Minibinder variants against a DUF3168 domain-containing protein from Eubacteriales

An arginine stood out on the target's strands, flanked at the binding site by tyrosines, isoleucines and loops. The target was a DUF3168 domain-containing protein from Eubacteriales, and the binder was a three-helix design of 82 residues. Nothing was measured: all structures and binding outcomes were computational predictions.

Target sequence: MFDPFNRVFTIVKRKIYPECNNAGTTTDGSPPAFPYAGFRQLDNATTADDLENNENAVNSVIEITTYSNKNLTEAKQIAALASDAMRELGYRRTGPFTPQNAADTNIYRVIYRFNRVIGAGEEL

Starting binder: SNEAKAKRKLKRFYKKMAASIRKLIQKVIDAKASKKASQQEIEDALSEAHDEAYVALFAVRNDPKLLKQARKLFFKVMKAMQ

A model of the two together, with the target as the first chain:
Amino acid sequence: MFDPFNRVFTIVKRKIYPECNNAGTTTDGSPPAFPYAGFRQLDNATTADDLENNENAVNSVIEITTYSNKNLTEAKQIAALASDAMRELGYRRTGPFTPQNAADTNIYRVIYRFNRVIGAGEEL
Amino acid sequence: SNEAKAKRKLKRFYKKMAASIRKLIQKVIDAKASKKASQQEIEDALSEAHDEAYVALFAVRNDPKLLKQARKLFFKVMKAMQ
Repeated sequence: MFDPFNRVFTIVKRKIYPECNNAGTTTDGSPPAFPYAGFRQLDNATTADDLENNENAVNSVIEITTYSNKNLTEAKQIAALASDAMRELGYRRTGPFTPQNAADTNIYRVIYRFNRVIGAGEEL
Repeated sequence: SNEAKAKRKLKRFYKKMAASIRKLIQKVIDAKASKKASQQEIEDALSEAHDEAYVALFAVRNDPKLLKQARKLFFKVMKAMQ
């Protein structure tokens, strides 16, 4: 099964540097260092392949969350760079999701989700 | 002292975050048990819970006692995601 997640992470991590030099795809309960870009794979299911067709495509859904301990502008700047990189990789942004936490923090964040249907044999 | 005041403020703030995170954990549990919740609704609730717990780790990163508590809560979220 084709899985673009680690390659997307590697590329986008490079594209948001030096504005954001902390990025991760796994959580082991260690606190992040800010500014930070977190990457989660939400979906990579096969699509356009209802039955036994050999030409498989995947619906790649990736969530990127950017965090700043300075201000929302910094988090937004990093998110824009990540979004630009994702667009260059052929992903469409499917909308921001606002956290429902109203806690009074000095932590500012932007959550974006991206999707792309990637056919077998396509390159990133 | 200023240091003591800052520590009390951080603890109060963390308690508010922890309460919010526990509500989010319950939201995930309820969504998984619901016949009406879609897979998308479950994934949204999981993302919210995970993100909030992760922010809590950062918020208390310099207080070893609170960080220990935040890590326990974070792994409780991880367990609820399973």

That arginine, target R109, formed salt bridges with binder D51 and E52 on helix 2, which lay against the strands. Helix 1 reached target T105, while helix 3 and the preceding loop met the target loop running from T27 to F34. Each variant was made from the current lead, initially the starting binder. Replacement positions always refer to the binder.

1. With F to R at position 13, the complex was likely no tighter or looser than with the starting binder. This helix 1 phenylalanine had rested against target T105, whereas arginine only grazed target D104. The replacement was not kept.

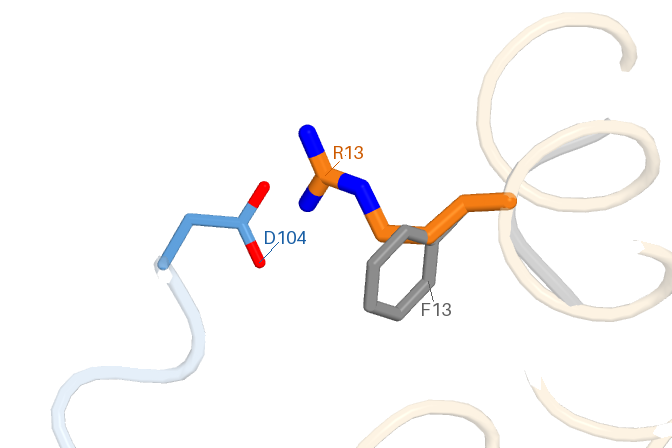
F to R at position 13 near target D104, with the old binder laid onto the new pose, the old side chain gray, the new one orange and the target's residues blue. These views use one predicted model apiece and draw its polar contacts as dashes; a bond that most other predictions lack is treated as absent in the text.

2. Following F to H at position 75, the target was predicted to be bound far better. On helix 3, phenylalanine had lain against target D28 and G29; histidine stayed against D28 and hydrogen-bonded to its backbone. A polar side chain plausibly suited this acidic stretch of loop better than a hydrophobic ring. This variant became the current lead.

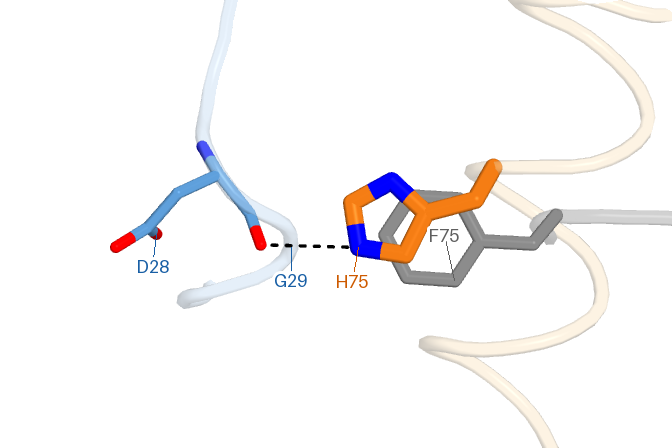
F to H at position 75, beside target D28 and G29.

3. Benchmarked against the current lead, the variant with E to M at position 43, R to F at position 61 and M to Y at position 81 ranked far lower for predicted binding. Binder M43 settled against target L42 and V61, and binder Y81 hydrogen-bonded to the target Q41 backbone. However, position 61 lost touch with target F34, and hydrogen bonds to target N101 disappeared. No single replacement could be blamed, and none was kept.

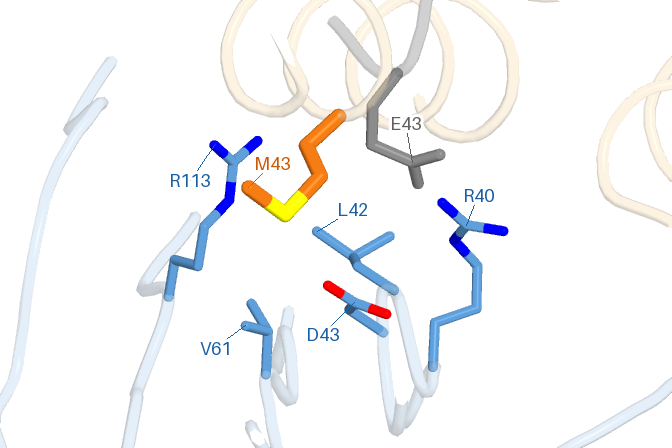
E to M at position 43, with target R40, L42, D43, V61 and R113.

4. Assuming the current lead acquired F to R at position 13, the complex was expected to be far less stable. The phenylalanine's contact with target T105 gave way to an arginine that could not be placed reliably, leaving the size of the drop unexplained. The same replacement had been neutral in the starting binder, and again it was not kept.

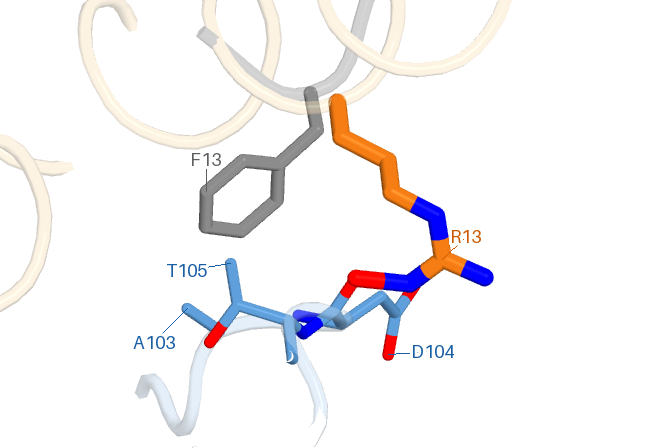
F to R at position 13, near target A103, D104 and T105.

5. Taken together, D to N at position 51, V to W at position 55 and R to W at position 61 appeared to disfavor predicted binding strongly. Binder N51 traded the salt bridge with target R109 for hydrogen bonds to target E63, T65 and R109. Binder W55 spread across target Y67, N101, A102, I107 and R109, while binder W61 touched only target P31. The binder shifted, perhaps to accommodate the added bulk, and the variant was dropped.

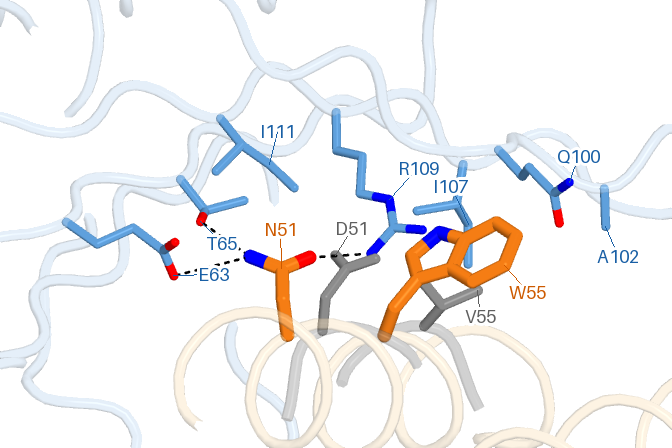
D to N at position 51 and V to W at position 55, among target E63, T65, A102, I107 and R109.

6. The complex formed by the binder bearing F to R at position 13, D to S at position 51 and Y to M at position 54 was predicted to be tighter. Binder R13 now hydrogen-bonded to the target D104 backbone. Binder S51 exchanged the salt bridge with target R109 for a hydrogen bond, and binder M54 preserved the tyrosine's packing against target P32, Y36 and Y67. This comparison alone could not apportion the credit. All three replacements were carried forward.

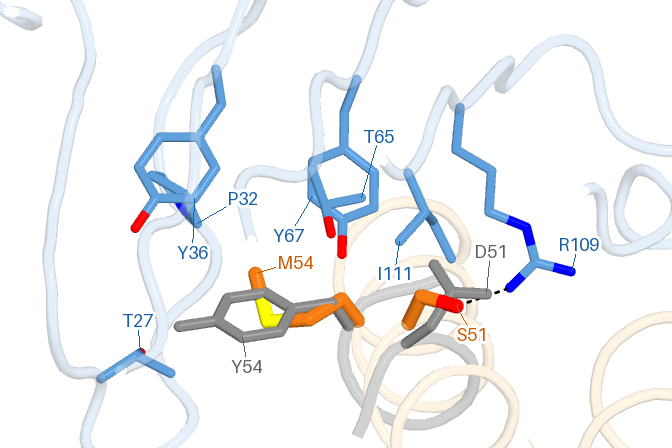
D to S at position 51 and Y to M at position 54, with target P32, Y36, Y67 and R109.

7. Following R to I at position 61, the target was predicted to be bound about as well as by the current lead. This loop position gave up hydrogen bonds to the backbone of target P31 and P32 but still leaned on P31. That packing, or contacts gained elsewhere, may have sufficed. The arginine stayed.

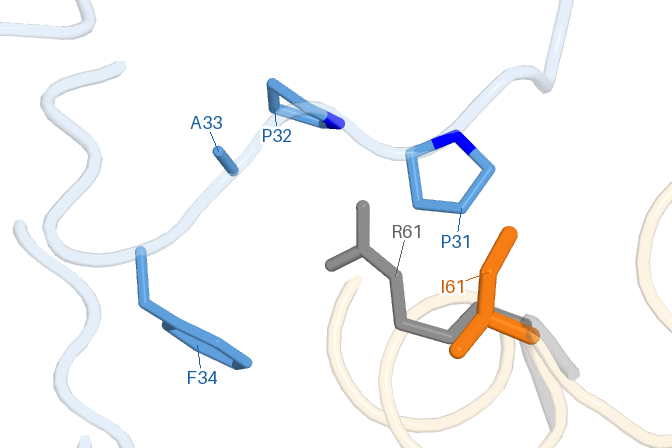
R to I at position 61, beside target P31, P32, A33 and F34.

8. Against the current lead, the variant with H to K at position 75 ranked about equally for predicted binding. Lysine lost the hydrogen bond to the target D28 backbone and found no lasting contact. The earlier gain here may therefore have owed more to exchanging phenylalanine for a polar residue than to that particular bond. Histidine was retained.

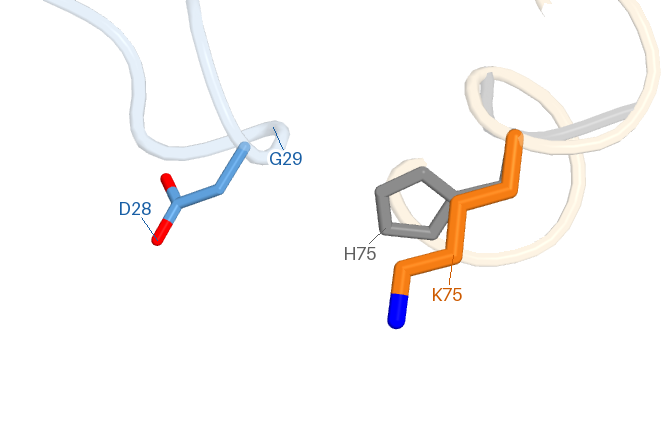
H to K at position 75, near target D28 and G29.

9. Assuming the binder acquired S to D at position 51, the complex was expected to be less stable. Aspartate restored the salt bridge with target R109 and the hydrogen bond to target Y67, but binder D44 and S47 came away from target F97. Burying a carboxylate may have cost more than the ion pair returned. This reversal isolated serine as a contributor in the current lead, where it remained.

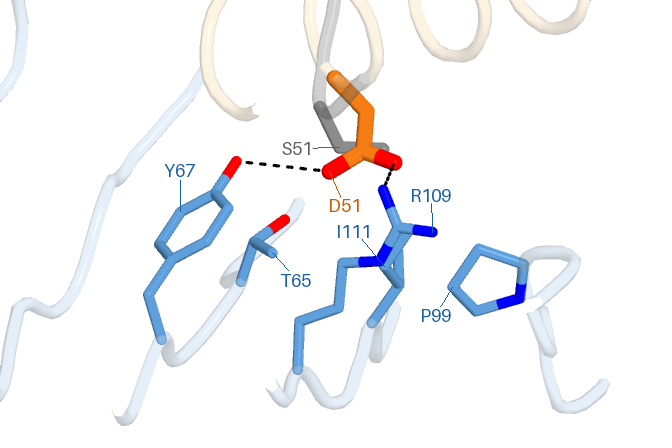
S to D at position 51, among target T65, Y67, R109 and I111.

10. Taken on its own, L to K at position 46 appeared to favor predicted binding. On helix 2, leucine had made no lasting target contact, and lysine only brushed target R40. Elsewhere, binder E52 gained a hydrogen bond to the target A102 backbone, and binder M81 eased away from target R40. These contacts did not clearly explain the gain. The variant became the current lead.

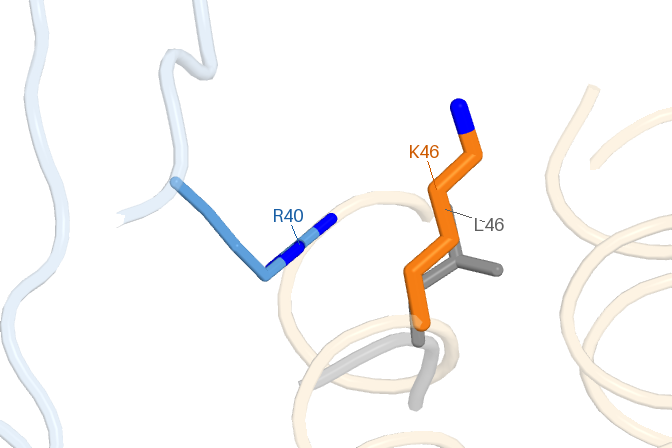
L to K at position 46, near target R40.

11. With D to Q at position 44, R to F at position 61 and F to S at position 74, the modelled complex was far looser. Binder Q44 still met target F97 but lacked the salt bridge to target R113. Binder F61 moved to target S30, giving up the backbone bonds to target P31 and P32. Binder S74 replaced packing against target T27 and G29 with a hydrogen bond to the T27 backbone. Any of these losses could have mattered, and the set was dropped.

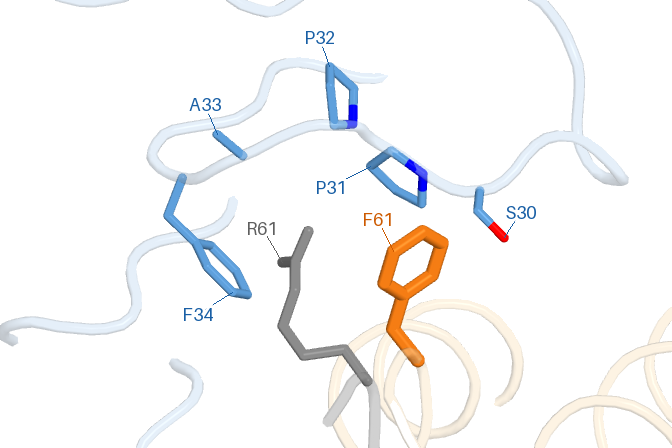
R to F at position 61, along the target loop from S30 to F34.

12. Following E to N at position 48, M to G at position 54 and F to L at position 58, the target was predicted to be bound worse. Binder N48 gained a hydrogen bond to the target Q100 backbone. However, glycine surrendered nearly all the methionine's packing, and leucine no longer reached target P32 or I107. Poorer coverage of this hydrophobic patch was a plausible cause, as was glycine's tendency to destabilize helices. None was kept.

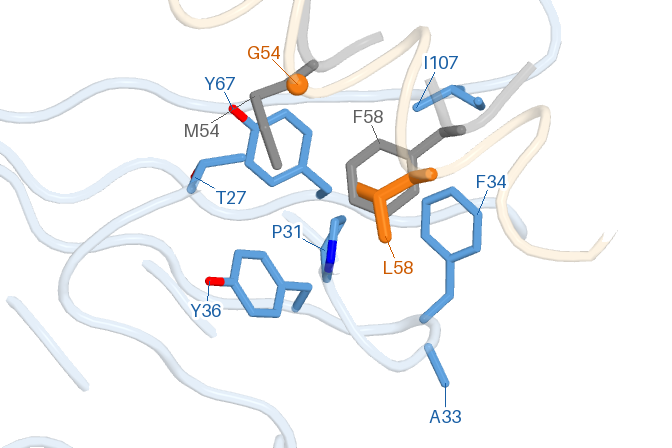
F to L at position 58 and M to G at position 54, with target P31, F34, Y36, Y67 and I107.

13. Benchmarked against the current lead, the variant with S to W at position 51, L to N at position 67 and M to G at position 81 ranked far lower for predicted binding. Tryptophan reached target E63, Q100 and I111, while binder D44 and S47 lost target F97, suggesting that the large ring had displaced part of helix 2. Binder N67 scarcely reached target P31, where leucine had packed, and position 81 lost a faint contact with target R40. The effects could not be separated, and the variant was dropped.

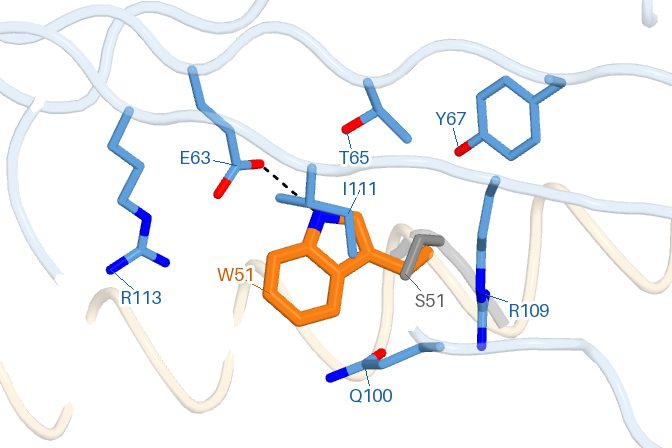
S to W at position 51, among target E63, Y67, Q100, R109 and I111.

14. Assuming the binder acquired R to L at position 61, the complex was expected to be less stable. Leucine lost the backbone hydrogen bonds to target P31 and P32 and only skimmed those residues. Isoleucine had lost the same bonds without penalty but had kept its packing against P31, so losing both kinds of contact may have been the difference. Arginine was retained.

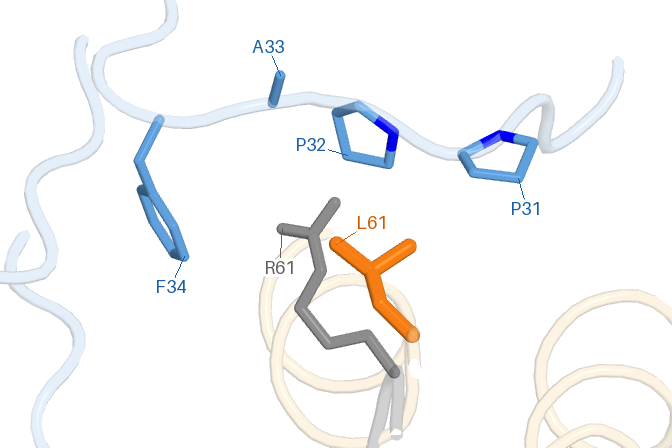
R to L at position 61, near target P31, P32, A33 and F34.

15. Taken as a set, K to M at position 16, E to D at position 48 and E to L at position 52 appeared neutral for predicted binding. Position 16 lost target A103, while binder D48 added a hydrogen bond to the target Q100 backbone. Binder L52 lay against target A102 and R109 in place of the glutamate's hydrogen bond and salt bridge. Gains and losses may have cancelled, and the current lead was unchanged.

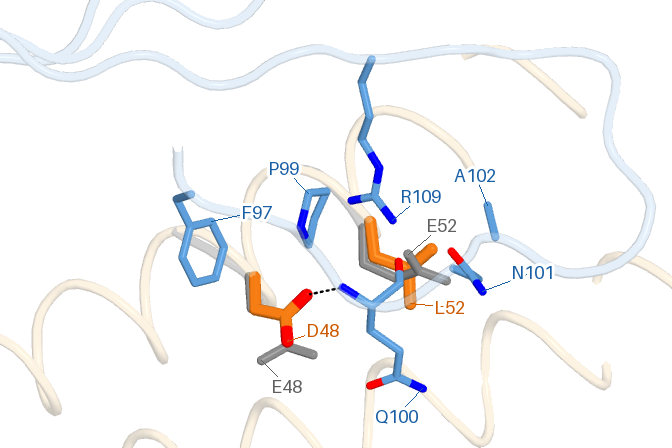
E to D at position 48 and E to L at position 52, with target F97, P99, Q100, A102 and R109.

16. The modelled complex with F to M at position 58 was about as tight as with the current lead. Methionine lost target P31 but still covered target P32, F34, Y36, Y67 and I107. A long hydrophobic side chain apparently served as well as an aromatic ring. Phenylalanine stayed.

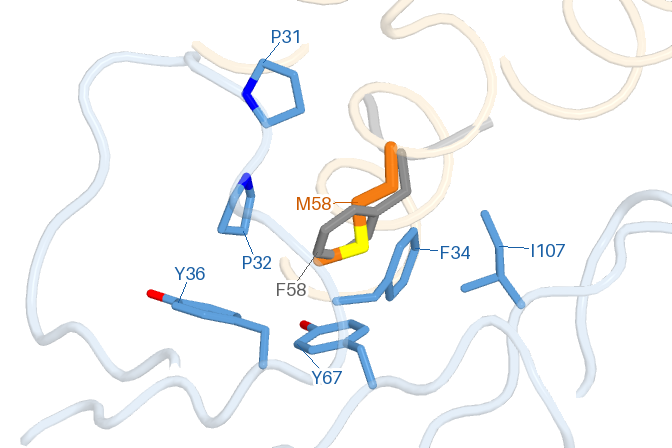
F to M at position 58, against target P31, P32, F34, Y36, Y67 and I107.

17. Following S to M at position 20, the target was predicted to be bound about as well as before. Serine had grazed target A102, and methionine merely grazed target N101, suggesting that this helix 1 position was peripheral. The replacement was not kept.

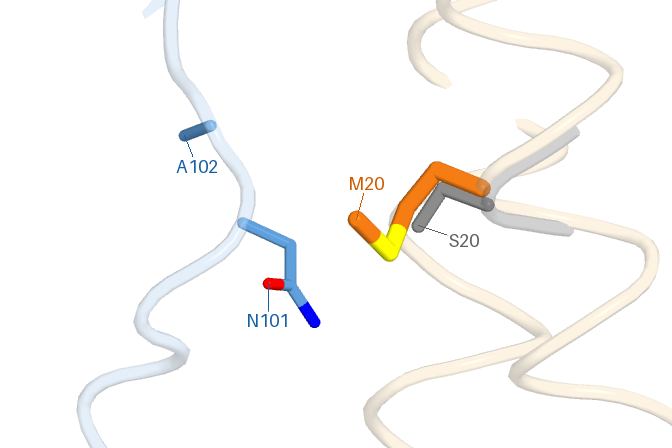
S to M at position 20, near target N101 and A102.

18. Compared with the current lead, the variant with E to D at position 43 ranked about equally for predicted binding. Aspartate added contact with target L42 and preserved the hydrogen bond to target R113. That bond used the binder's backbone, which probably made side-chain length unimportant. Glutamate remained.

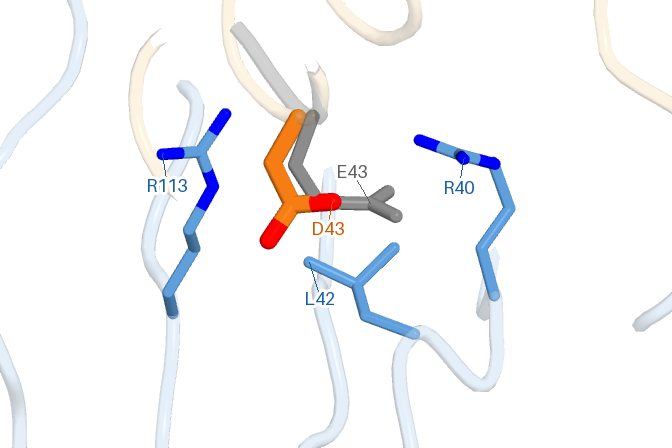
E to D at position 43, with target R40, L42 and R113.

19. Assuming the binder acquired D to G at position 44, R to K at position 61 and R to I at position 71, the complex was expected to be less stable. Glycine lost the salt bridge with target R113 and most contact with target F97. Lysine stayed against target P31 without the arginine's backbone bonds, and isoleucine maintained contact with target G29. The visible losses pointed to positions 44 and 61, although neither was isolated. The set was dropped.

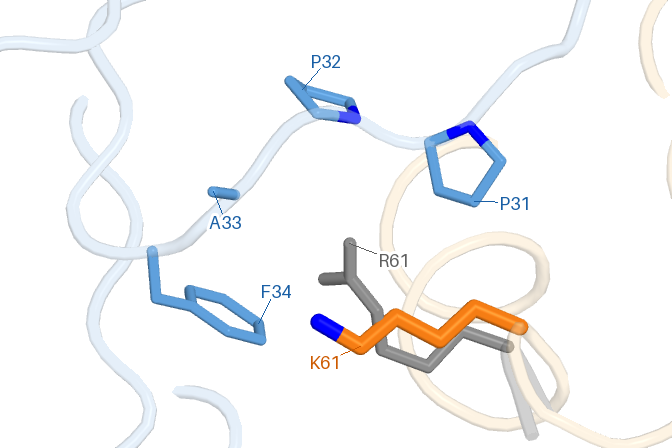
R to K at position 61, beside target P31, P32, A33 and F34.

The best design overall was variant 10, which ranked far above the start for predicted binding and had a confidently modelled interface. It carried F to R at position 13, L to K at position 46, D to S at position 51, Y to M at position 54 and F to H at position 75.

Final binder: SNEAKAKRKLKRRYKKMAASIRKLIQKVIDAKASKKASQQEIEDAKSEAHSEAMVALFAVRNDPKLLKQARKLFHKVMKAMQ

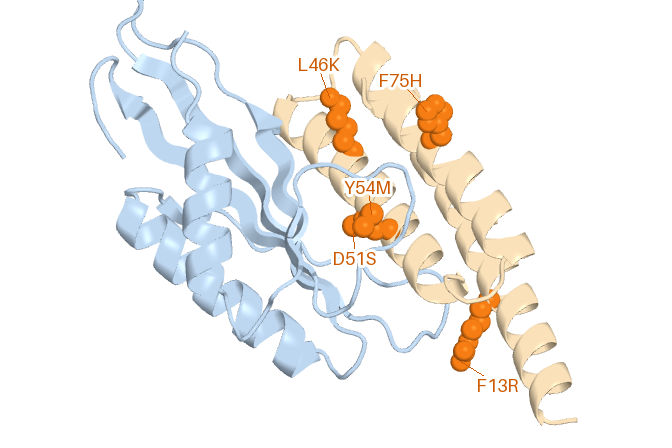
The whole final complex, with the target pale blue, the binder pale orange and the side chains that differ from the start as orange spheres.

The predictions favored an interface carried by helix 2. Long hydrophobic side chains at positions 54 and 58 covered target P32, Y36 and Y67, with either phenylalanine or methionine serving at 58. At position 51, facing target R109, small neutral serine outranked aspartate despite the latter's salt bridge. Binder D44 and S47 engaged target F97 and R113, and lysine outranked leucine at position 46 for unclear reasons.

Along the target loop from T27 to F34, the predictions favored histidine or lysine at position 75 and arginine or isoleucine at position 61, with binder L67 and F74 supplying packing. Arginine at position 13 depended on its background, while positions 20 and 43 tolerated the single replacements tried. The clearest choices to avoid were phenylalanine at 75, aspartate at 51 and leucine at 46 or 61. On the weaker evidence of combined replacements, the predictions also disfavored tryptophan at 51 or 55, aromatic rings at 61, glycine at 44 or 54, and small polar residues at 67 or 74.